# Side-chain swaps in a nanobody against a Fusarium thioredoxin domain-containing protein

The nanobody covers a surface made mostly of loops on its target, a thioredoxin domain-containing protein from Fusarium. A tryptophan lies between a largely nonpolar patch and a polar, acidic stretch.

Target: MPVTEIKSQDDYEKLLKKYKVVIINANASWAGPCKAMSPIYERLSNQIPYNPEYFALAKLDIDEVSDVAEKLDVPGVPSFMAYEDGKRKDDILMPGPSTLQKFLISWSDKAQELGKEPEKK

Starting nanobody: QLQLVESGGGLVQAGGSMRLSCAASRNIINFVVGWHRQAPGKQRELVAKIEGDETDYADSVKGRFTISRDNTKNTVYLQMNSLKVEDTAVYYCAAIILRTGLLYWGQGTQVTVSS

Backbone model:
């Protein structure tokens, strides 16, 4: 699946409203570890089975959308933050490739489970 | 835990010079450090970065600004020469710990360039 680039506050809000689970990768262009991680995230985004109705992968640059980055209280870069029903549930900072893969698979599975649940409202 | 404190900002005439300092609470040898600026109503932009001996600059400041590091004082500097009114902004230093990815920001220092 393509990784969606968050370029505005509006992009961020729309993603969180549309999907059961959103993963947001925070980056900085001036950080070497982000450059190393970016191709790994793109490769994993193409390999992981997912339901595109419930699950989205995204990224942002902390300088290009500094207003969004401030709201997210980004702890460091590269980081991956998981949102469930618009609420931050988990994050990882500077993961190894295996850790990132497990994180993405786990949240993809959670998104599928959330999509199967009966409407409670 | 890392604390960053910027100093050296203030009022300067166009064409003048100013040096900003970013003092770190501990050794910064294994960090990448960036100077950023934010003018009113604009997004924050990277001005210069230093990682080890490697430096890089935004096109708008190349040849006028110089980033440097004094590891014995745990301090990163931004020497700003040939200042222009458009350089007016709050200047922030930021550091990323290379091993962990942790990101820290200073509080900012105002630079105002008068014509």
């Amino acid at each position: 699946m393509p990784v969606t680039e968050i370029k505005s506050q509006d992009d961020y809000e729309k993603l969180l409203k549309k999907y059961k689970v959103v993963i947001i990768n925070a980056n900085a262009s001036w950080a070497g570890p982000c450059k190393a991680m970016s191709p790994i995230y793109e490769r994993l985004s193409n390999q992981i089975p997912y339901n595109p109705e419930y699950f989205a992968l995204a990224k942002l640059d902390i300088d290009e959308v500094s207003d969004v980055a401030e709201k997210l209280d980004v702890p460091g870069v590269p980081s991956f933050m998981a949102y469930e029903d618009g609420k931050r549930k988990d994050d990882i900072l500077m993961p190894g490739p295996s850790t990132l893969q497990k994180f993405l698979i786990s949240w993809s599975d959670k998104a599928q489970e959330l999509g199967k649940e009966p409407e409670k409202k | 835990q890392l604390q960053l404190v910027e100093s050296g900002g203030g009022l300067v005439q166009a064409g003048g010079s100013m040096r900003l300092s970013c003092a770190a609470s501990r050794n910064i040898i294994n960090f990448v450090v960036g100077w950023h600026r934010q003018a009113p109503g604009k997004q924050r932009e990277l001005v210069a970065k230093i990682e080890g001996d490697e430096t890089d600059y935004a096109d708008s400041v190349k040849g006028r600004f110089t980033i440097s590091r004094d590891n014995t004082k745990n301090t990163v500097y931004l020497q700003m020469n040939s200042l222009k009114v458009e350089d007016t902004a709050v200047y922030y230093c930021a550091a990323i710990i290379l091993r962990t990815g942790l990101l820290y920001w200073g509080q900012g220092t105002q630079v105002t360039v008068s014509s």

All structures and effects here are computed, not measured by experiment. Numbering runs sequentially along each chain and follows no antibody scheme.

At the start, binder Val32, His36, Leu46, Lys49, Ala94, Ile96 and Leu103 surround target Trp30, while the CDR3 backbone hydrogen-bonds to the backbone of target Pro75 and Val77. Every swap is in the binder, and each mutant is built on and compared with the incumbent, the best design so far.

1. Valine 33 goes to leucine, isoleucine 96 to valine and leucine 98 to tyrosine. Ile96 rests on target Trp30 and Val77, while the other two only graze the target. The model says these swaps weaken the interface. Val96 keeps the same partners, Tyr98 meets target Pro33 and Leu33 makes no lasting contact. The shorter Val96 may fill its space less well, but the effects cannot be separated.

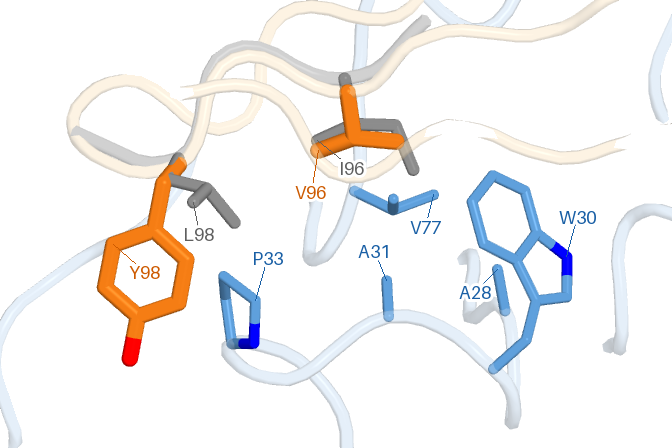
Isoleucine 96 to valine and leucine 98 to tyrosine, with old side chains gray, new ones orange, and target residues including Trp30, Pro33 and Val77 blue. Only one of the repeated predictions is pictured each time, with dashes for its possible hydrogen bonds; the description keeps to bonds found in a majority of the models.

2. Glycine 101 in CDR3, whose backbone pairs with that of target Val77, becomes tyrosine. The likely effect is weaker predicted binding. Tyr101 keeps the hydrogen bond and adds packing against target Pro33, Leu93 and Met94, so the contacts do not explain the loss.

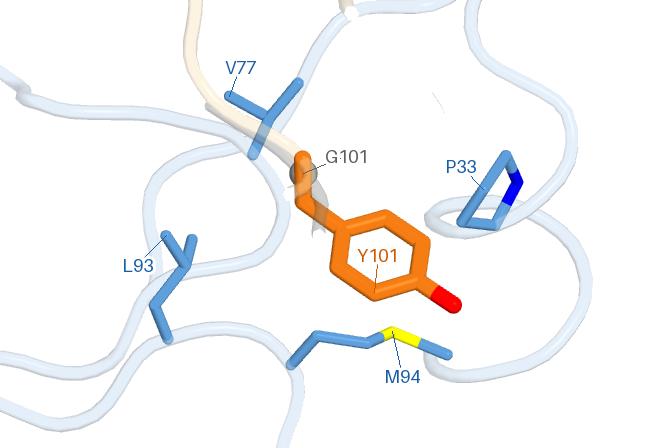
Glycine 101 to tyrosine, beside target Pro33, Val77, Leu93 and Met94.

3. Arginine 99 goes to tryptophan, threonine 100 to valine and glycine 101 to phenylalanine. The first two brush target Met94, and Gly101 bonds to target Val77. The mutant is predicted to be a far looser binder than the incumbent. It cannot be placed reliably, perhaps because three consecutive hydrophobic replacements reshape CDR3.

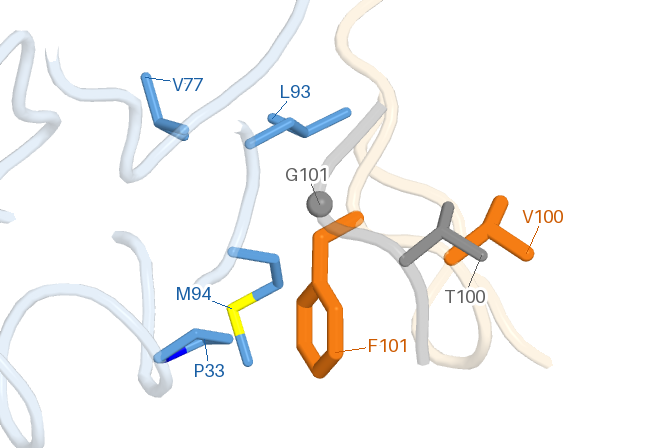
Glycine 101 to phenylalanine and threonine 100 to valine, near target Pro33, Val77, Leu93 and Met94.

4. Glutamate 51 in CDR2, which skims target Gly32, becomes valine, and glycine 101, the partner of target Val77, becomes tyrosine. Taken together, the swaps appear in the model to disfavor binding strongly. No trustworthy pose emerges. Tyrosine alone costs less, which suggests that Val51 adds to the damage.

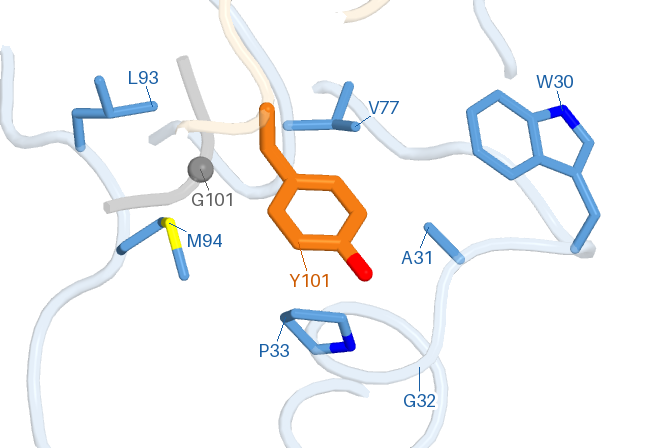
Glycine 101 to tyrosine, with target Trp30, Gly32, Pro33 and Val77.

5. Valine 33 goes to lysine, isoleucine 96 to proline and leucine 103 to threonine. All three touch target Trp30, Val33 only lightly, and Leu103 also meets target Ile62 and Gly76. The model says the interface is greatly weakened and finds no dependable pose. Adding a charge, constraining the backbone and trimming a nonpolar side chain together probably spoil the tryptophan's seat.

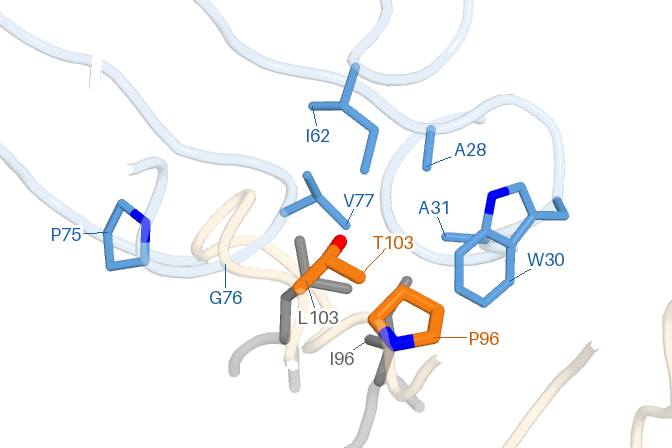
Leucine 103 to threonine and isoleucine 96 to proline, laid onto the earlier design's pose near target Trp30, Ile62 and Val77.

6. Valine 32 goes to glutamate, isoleucine 96 to tyrosine and glycine 101 to tyrosine. Val32 and Ile96 lie against target Trp30, and Ile96 and Gly101 engage target Val77. The predicted effect is stronger binding, and this mutant becomes the incumbent. Tyr96 spans target Trp30, Ala31, Pro33 and Val77 and hydrogen-bonds to that valine's backbone. Tyr101 covers target Pro33, Leu93 and Met94, while Glu32 hardly reaches the tryptophan. In the framework, Gln38 replaces Gln43 in bonding to target Ser66, Arg44 engages target Asp63, and His36 loses its bond to target Trp30. Since Tyr101 alone is unfavorable, the two rings may cooperate around the proline, though no single swap can take the credit.

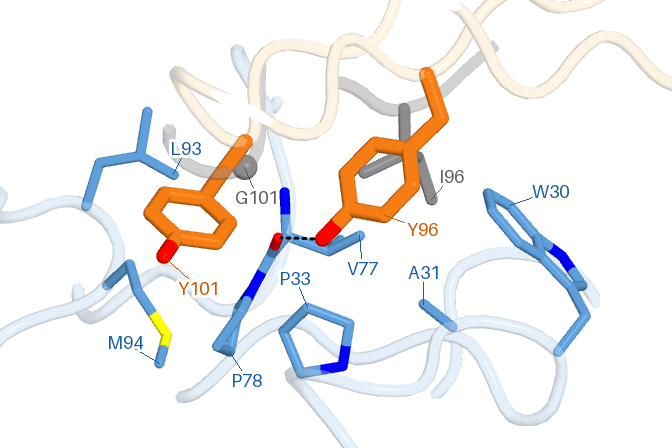
Isoleucine 96 and glycine 101 to tyrosine, with target Trp30, Pro33, Val77, Leu93 and Met94.

7. Asparagine 30 in CDR1, which has no persistent target contact, becomes aspartate. On its own, the swap appears to favor binding in the model, and it is carried forward. Asp30 also stays clear, but binder His36 now bonds to target Asp63, Arg44 leans on target Ser66, and Lys49 bonds to the backbone of target Trp30. The benefit is presumably indirect.

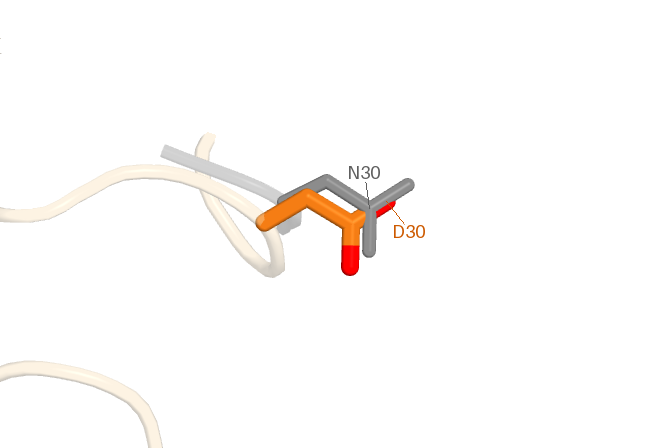
Asparagine 30 to aspartate, with no target residue close enough to draw.

8. Glutamate 51 goes to glycine and isoleucine 97 to asparagine. Neither holds a contact with the target in the incumbent. The pair is predicted to make a tighter binder, and both swaps are kept. The new residues do not engage the target either, so contacts leave the gain unexplained.

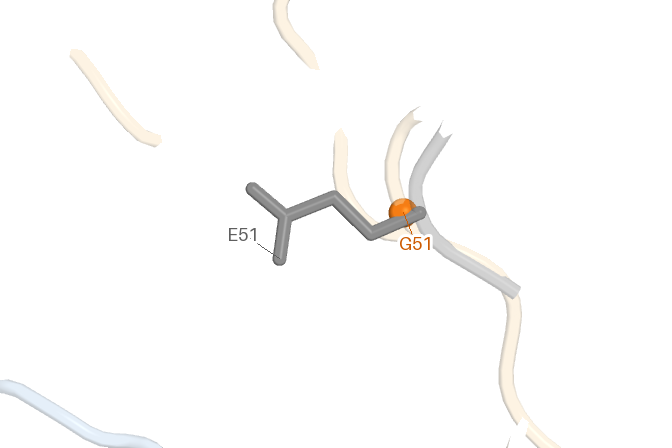
Glutamate 51 to glycine, with no target residue in drawing range.

9. Lysine 49, hydrogen-bonded to the backbone of target Trp30, becomes tryptophan. The model says this weakens the interface severely. Trp49 only grazes that residue, although binder His36 regains a bond to it. A rigid ring probably cannot reach the backbone as lysine's flexible, amine-tipped chain does.

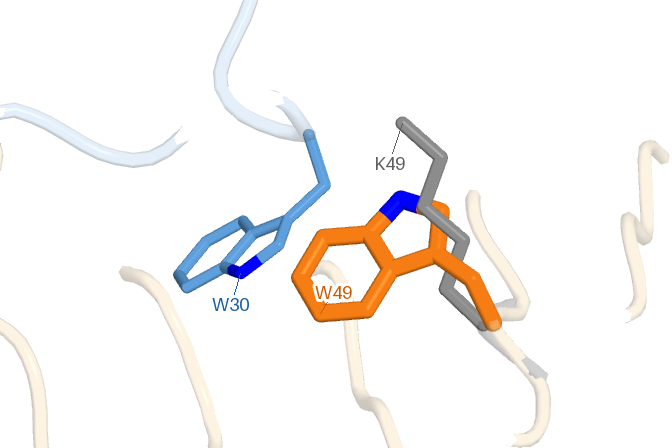
Lysine 49 to tryptophan, beside target Trp30.

10. Tyrosine 96 goes to methionine and tyrosine 101 to tryptophan. Both tyrosines touch target Pro33 and bond to target Val77. The expected effect is much weaker binding. Met96 retains only target Trp30, and Trp101 keeps its packing but loses the backbone bond. Releasing Val77 at both positions is a plausible cause.

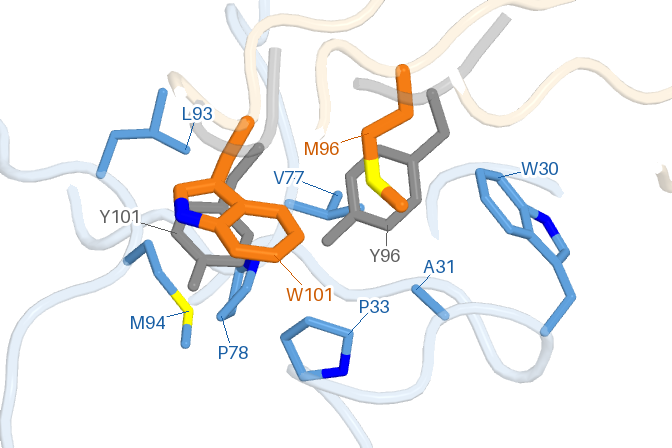
Tyrosine 101 to tryptophan and tyrosine 96 to methionine, with target Trp30, Pro33, Val77 and Met94.

11. Tyrosine 101, lying over target Pro33, Leu93 and Met94, becomes methionine, and leucine 103, which touches target Trp30 and pairs with the backbone of target Pro75, becomes asparagine. The computed result is a far looser binder. The pose shifts, Met101 misses Pro33, and Asn103 trades the leucine's contacts for a bond to target Asp63. A polar amide may be a poor substitute beside the tryptophan, though either swap could be responsible.

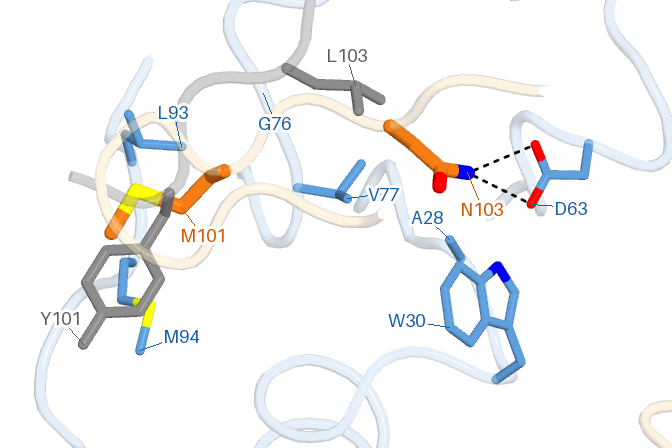
Tyrosine 101 to methionine and leucine 103 to asparagine, with target Trp30, Asp63, Val77 and Leu93.

12. Lysine 49 goes to glutamine and tyrosine 101 to phenylalanine. They bond to the target backbone at Trp30 and Val77, respectively. Together the swaps appear to disfavor modelled binding heavily. Phe101 keeps the tyrosine's contacts, whereas Gln49 loses the lysine's bond. That echoes the tryptophan swap at 49, although the missing hydroxyl may also matter.

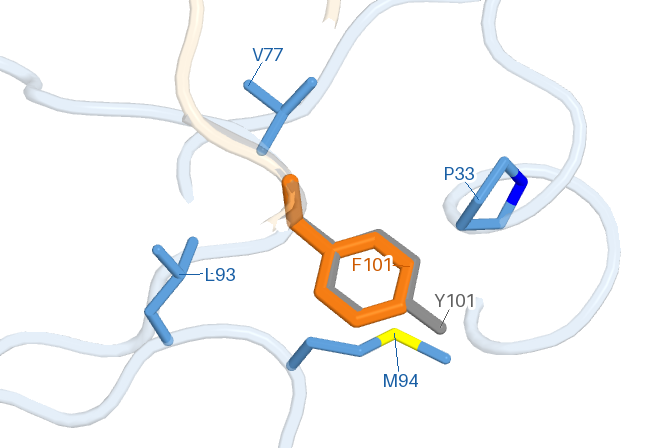
Tyrosine 101 to phenylalanine, against target Pro33, Val77, Leu93 and Met94.

13. Glutamate 32 goes to leucine, tyrosine 96 to isoleucine and leucine 102 to lysine. Glu32 skims target Trp30, Tyr96 bridges it to target Val77, and Leu102 sits on target Pro75 and Leu93. The model says the interface is much weaker, with no convincing placement. Losing the ring while putting a charge on a nonpolar patch could account for this.

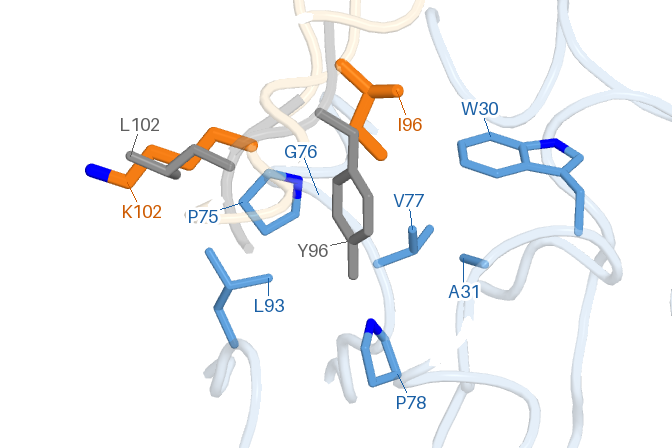
Tyrosine 96 to isoleucine and leucine 102 to lysine, near target Trp30, Pro75, Val77 and Leu93.

14. Tyrosine 96, which contacts target Trp30, Ala31, Pro33 and Val77, becomes valine. The likely effect is a large drop in predicted binding. Val96 still touches Trp30 and Val77 but loses Ala31, Pro33 and the hydrogen bond. This swap isolates the position, and suggests that tyrosine's reach and polar tip supply what a small hydrophobic group cannot.

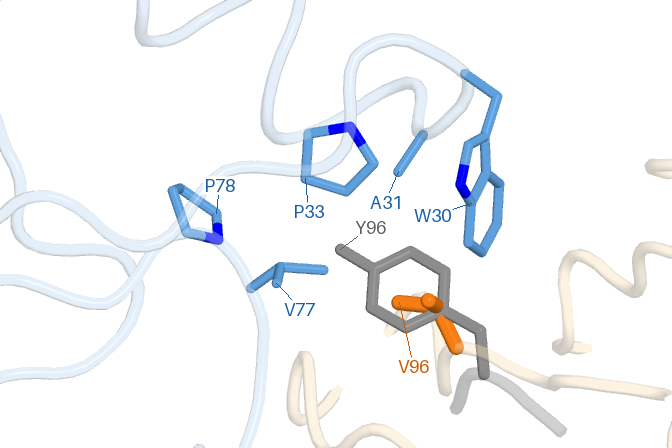
Tyrosine 96 to valine, with target Trp30, Ala31, Pro33 and Val77.

15. Tyrosine 96, between target Trp30 and Val77, becomes aspartate, and leucine 102, on target Pro75 and Leu93, becomes valine. The mutant is expected to bind far more loosely than the incumbent. Its pose is uncertain, but a short carboxylate would be costly to bury among these nonpolar residues, and Val102 may add to the loss.

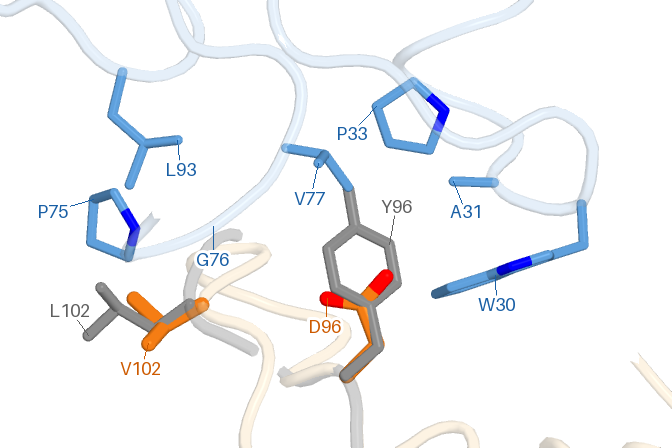
Tyrosine 96 to aspartate and leucine 102 to valine, laid onto the earlier design's pose near target Trp30, Pro75, Val77 and Leu93.

16. Glutamate 32, at the fringe of target Trp30, becomes arginine, and tyrosine 101, over target Pro33, Leu93 and Met94, becomes phenylalanine. In combination they appear to disfavor computed binding strongly. Phe101 preserves its contacts. Arg32 lies against the tryptophan and bonds to its backbone, while binder Lys49 loses its bond there and His36 loses its bond to target Asp63. The arginine may be displacing the lysine.

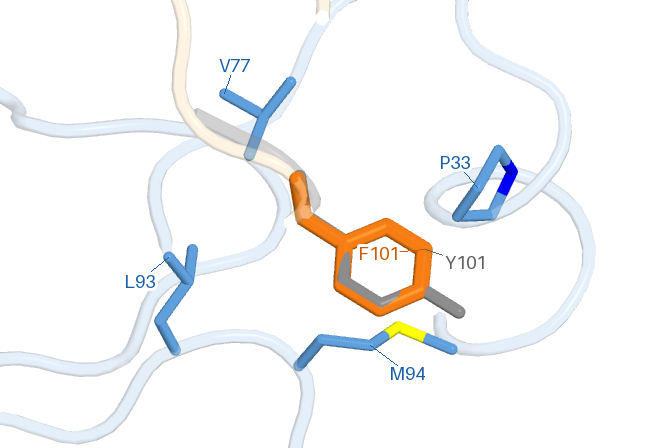
Tyrosine 101 to phenylalanine, beside target Pro33, Val77, Leu93 and Met94.

17. Aspartate 30 goes to asparagine, asparagine 97 to aspartate and arginine 99 to serine. None has a stable target contact. The model says the interface is left about as strong, and the incumbent stays. The replacements also remain off the target. Since Asp30 helps when introduced alone, the other swaps may offset its removal, possibly through overall charge.

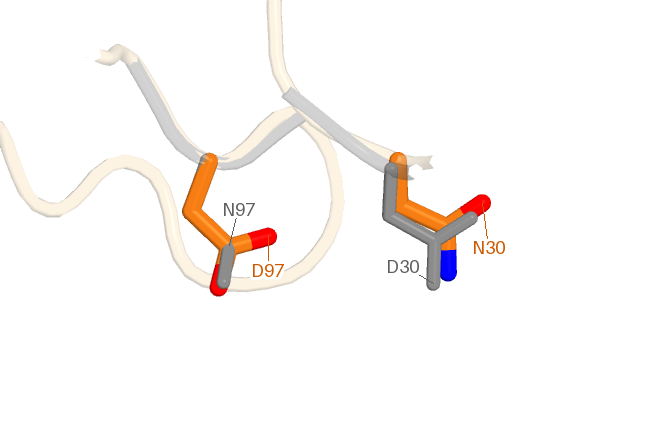
Aspartate 30 to asparagine and asparagine 97 to aspartate, with no target residue near enough to show.

18. Threonine 100 goes to lysine, tyrosine 101 to phenylalanine and leucine 102 to tryptophan. All three touch target Leu93, Thr100 only faintly, and Leu102 also meets target Pro75. The predicted effect is weaker binding. Lys100 and Phe101 match their predecessors' contacts, but Trp102 merely skims the surface, so its ring may be too bulky to settle where leucine does.

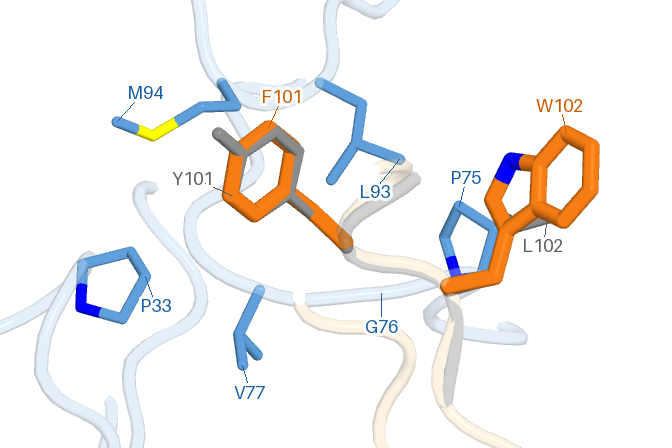
Tyrosine 101 to phenylalanine and leucine 102 to tryptophan, with target Pro33, Pro75, Leu93 and Met94.

19. Tyrosine 101, which covers target Pro33, Leu93 and Met94 and pairs with target Val77, becomes valine. This is predicted to make a far looser binder, and no reliable pose is found. A short, beta-branched side chain probably cannot span the patch and may strain the loop.

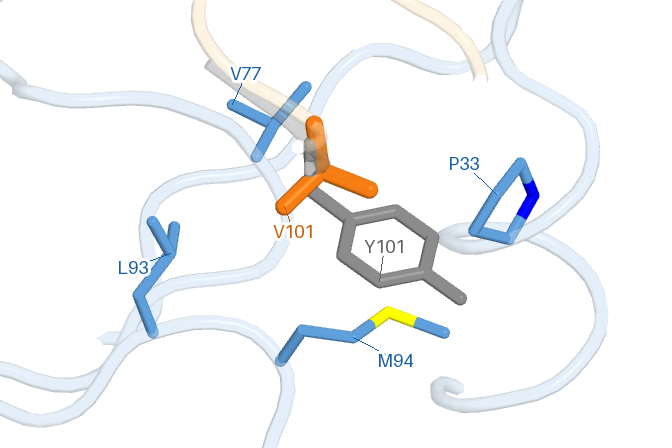
Tyrosine 101 to valine, near target Pro33, Val77, Leu93 and Met94.

The best design is mutant 8, predicted to bind far better than the start. It carries asparagine 30 to aspartate, valine 32 to glutamate, glutamate 51 to glycine, isoleucine 96 to tyrosine, isoleucine 97 to asparagine and glycine 101 to tyrosine.

Final nanobody: QLQLVESGGGLVQAGGSMRLSCAASRNIIDFEVGWHRQAPGKQRELVAKIGGDETDYADSVKGRFTISRDNTKNTVYLQMNSLKVEDTAVYYCAAYNLRTYLLYWGQGTQVTVSS

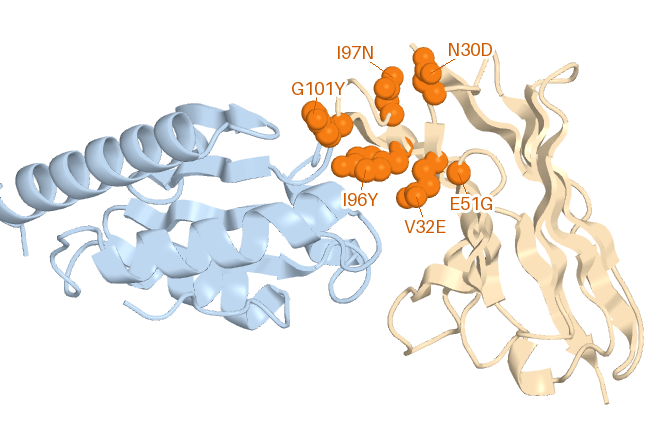
The final complex, with the target pale blue, the binder pale orange and side chains that differ from the start as orange spheres.

The predictions favor a binder that encloses target Trp30 and pairs its CDR3 backbone with target Pro75 and Val77. Binder position 96 does best with tyrosine, which combines broad packing with a hydrogen bond to the target backbone. Tyrosine is also favored at 101, over target Pro33, Leu93 and Met94, but only in the company of Tyr96 and Glu32. Phenylalanine there is never tested alone, so the hydroxyl's value remains open.

Around this core, the predictions favor lysine at 49 to reach the backbone of target Trp30, and leucines at 102 and 103 for nonpolar packing, though these leucines are only changed alongside other residues. Framework Leu46 and His36 flank the tryptophan, while His36, Gln38, Gln43 and Arg44 meet the polar stretch at target Asp63, Glu64 and Ser66; none of these is varied. Away from the contacts, binder Asp30 and the pairing of Gly51 with Asn97 also help.

The clearest things to avoid, by these predictions, are valine in place of either tyrosine and tryptophan at 49. Combined swaps also argue against glutamine at 49, arginine at 32, charge at 96 or 102, a large ring at 102 and polar side chains at 103.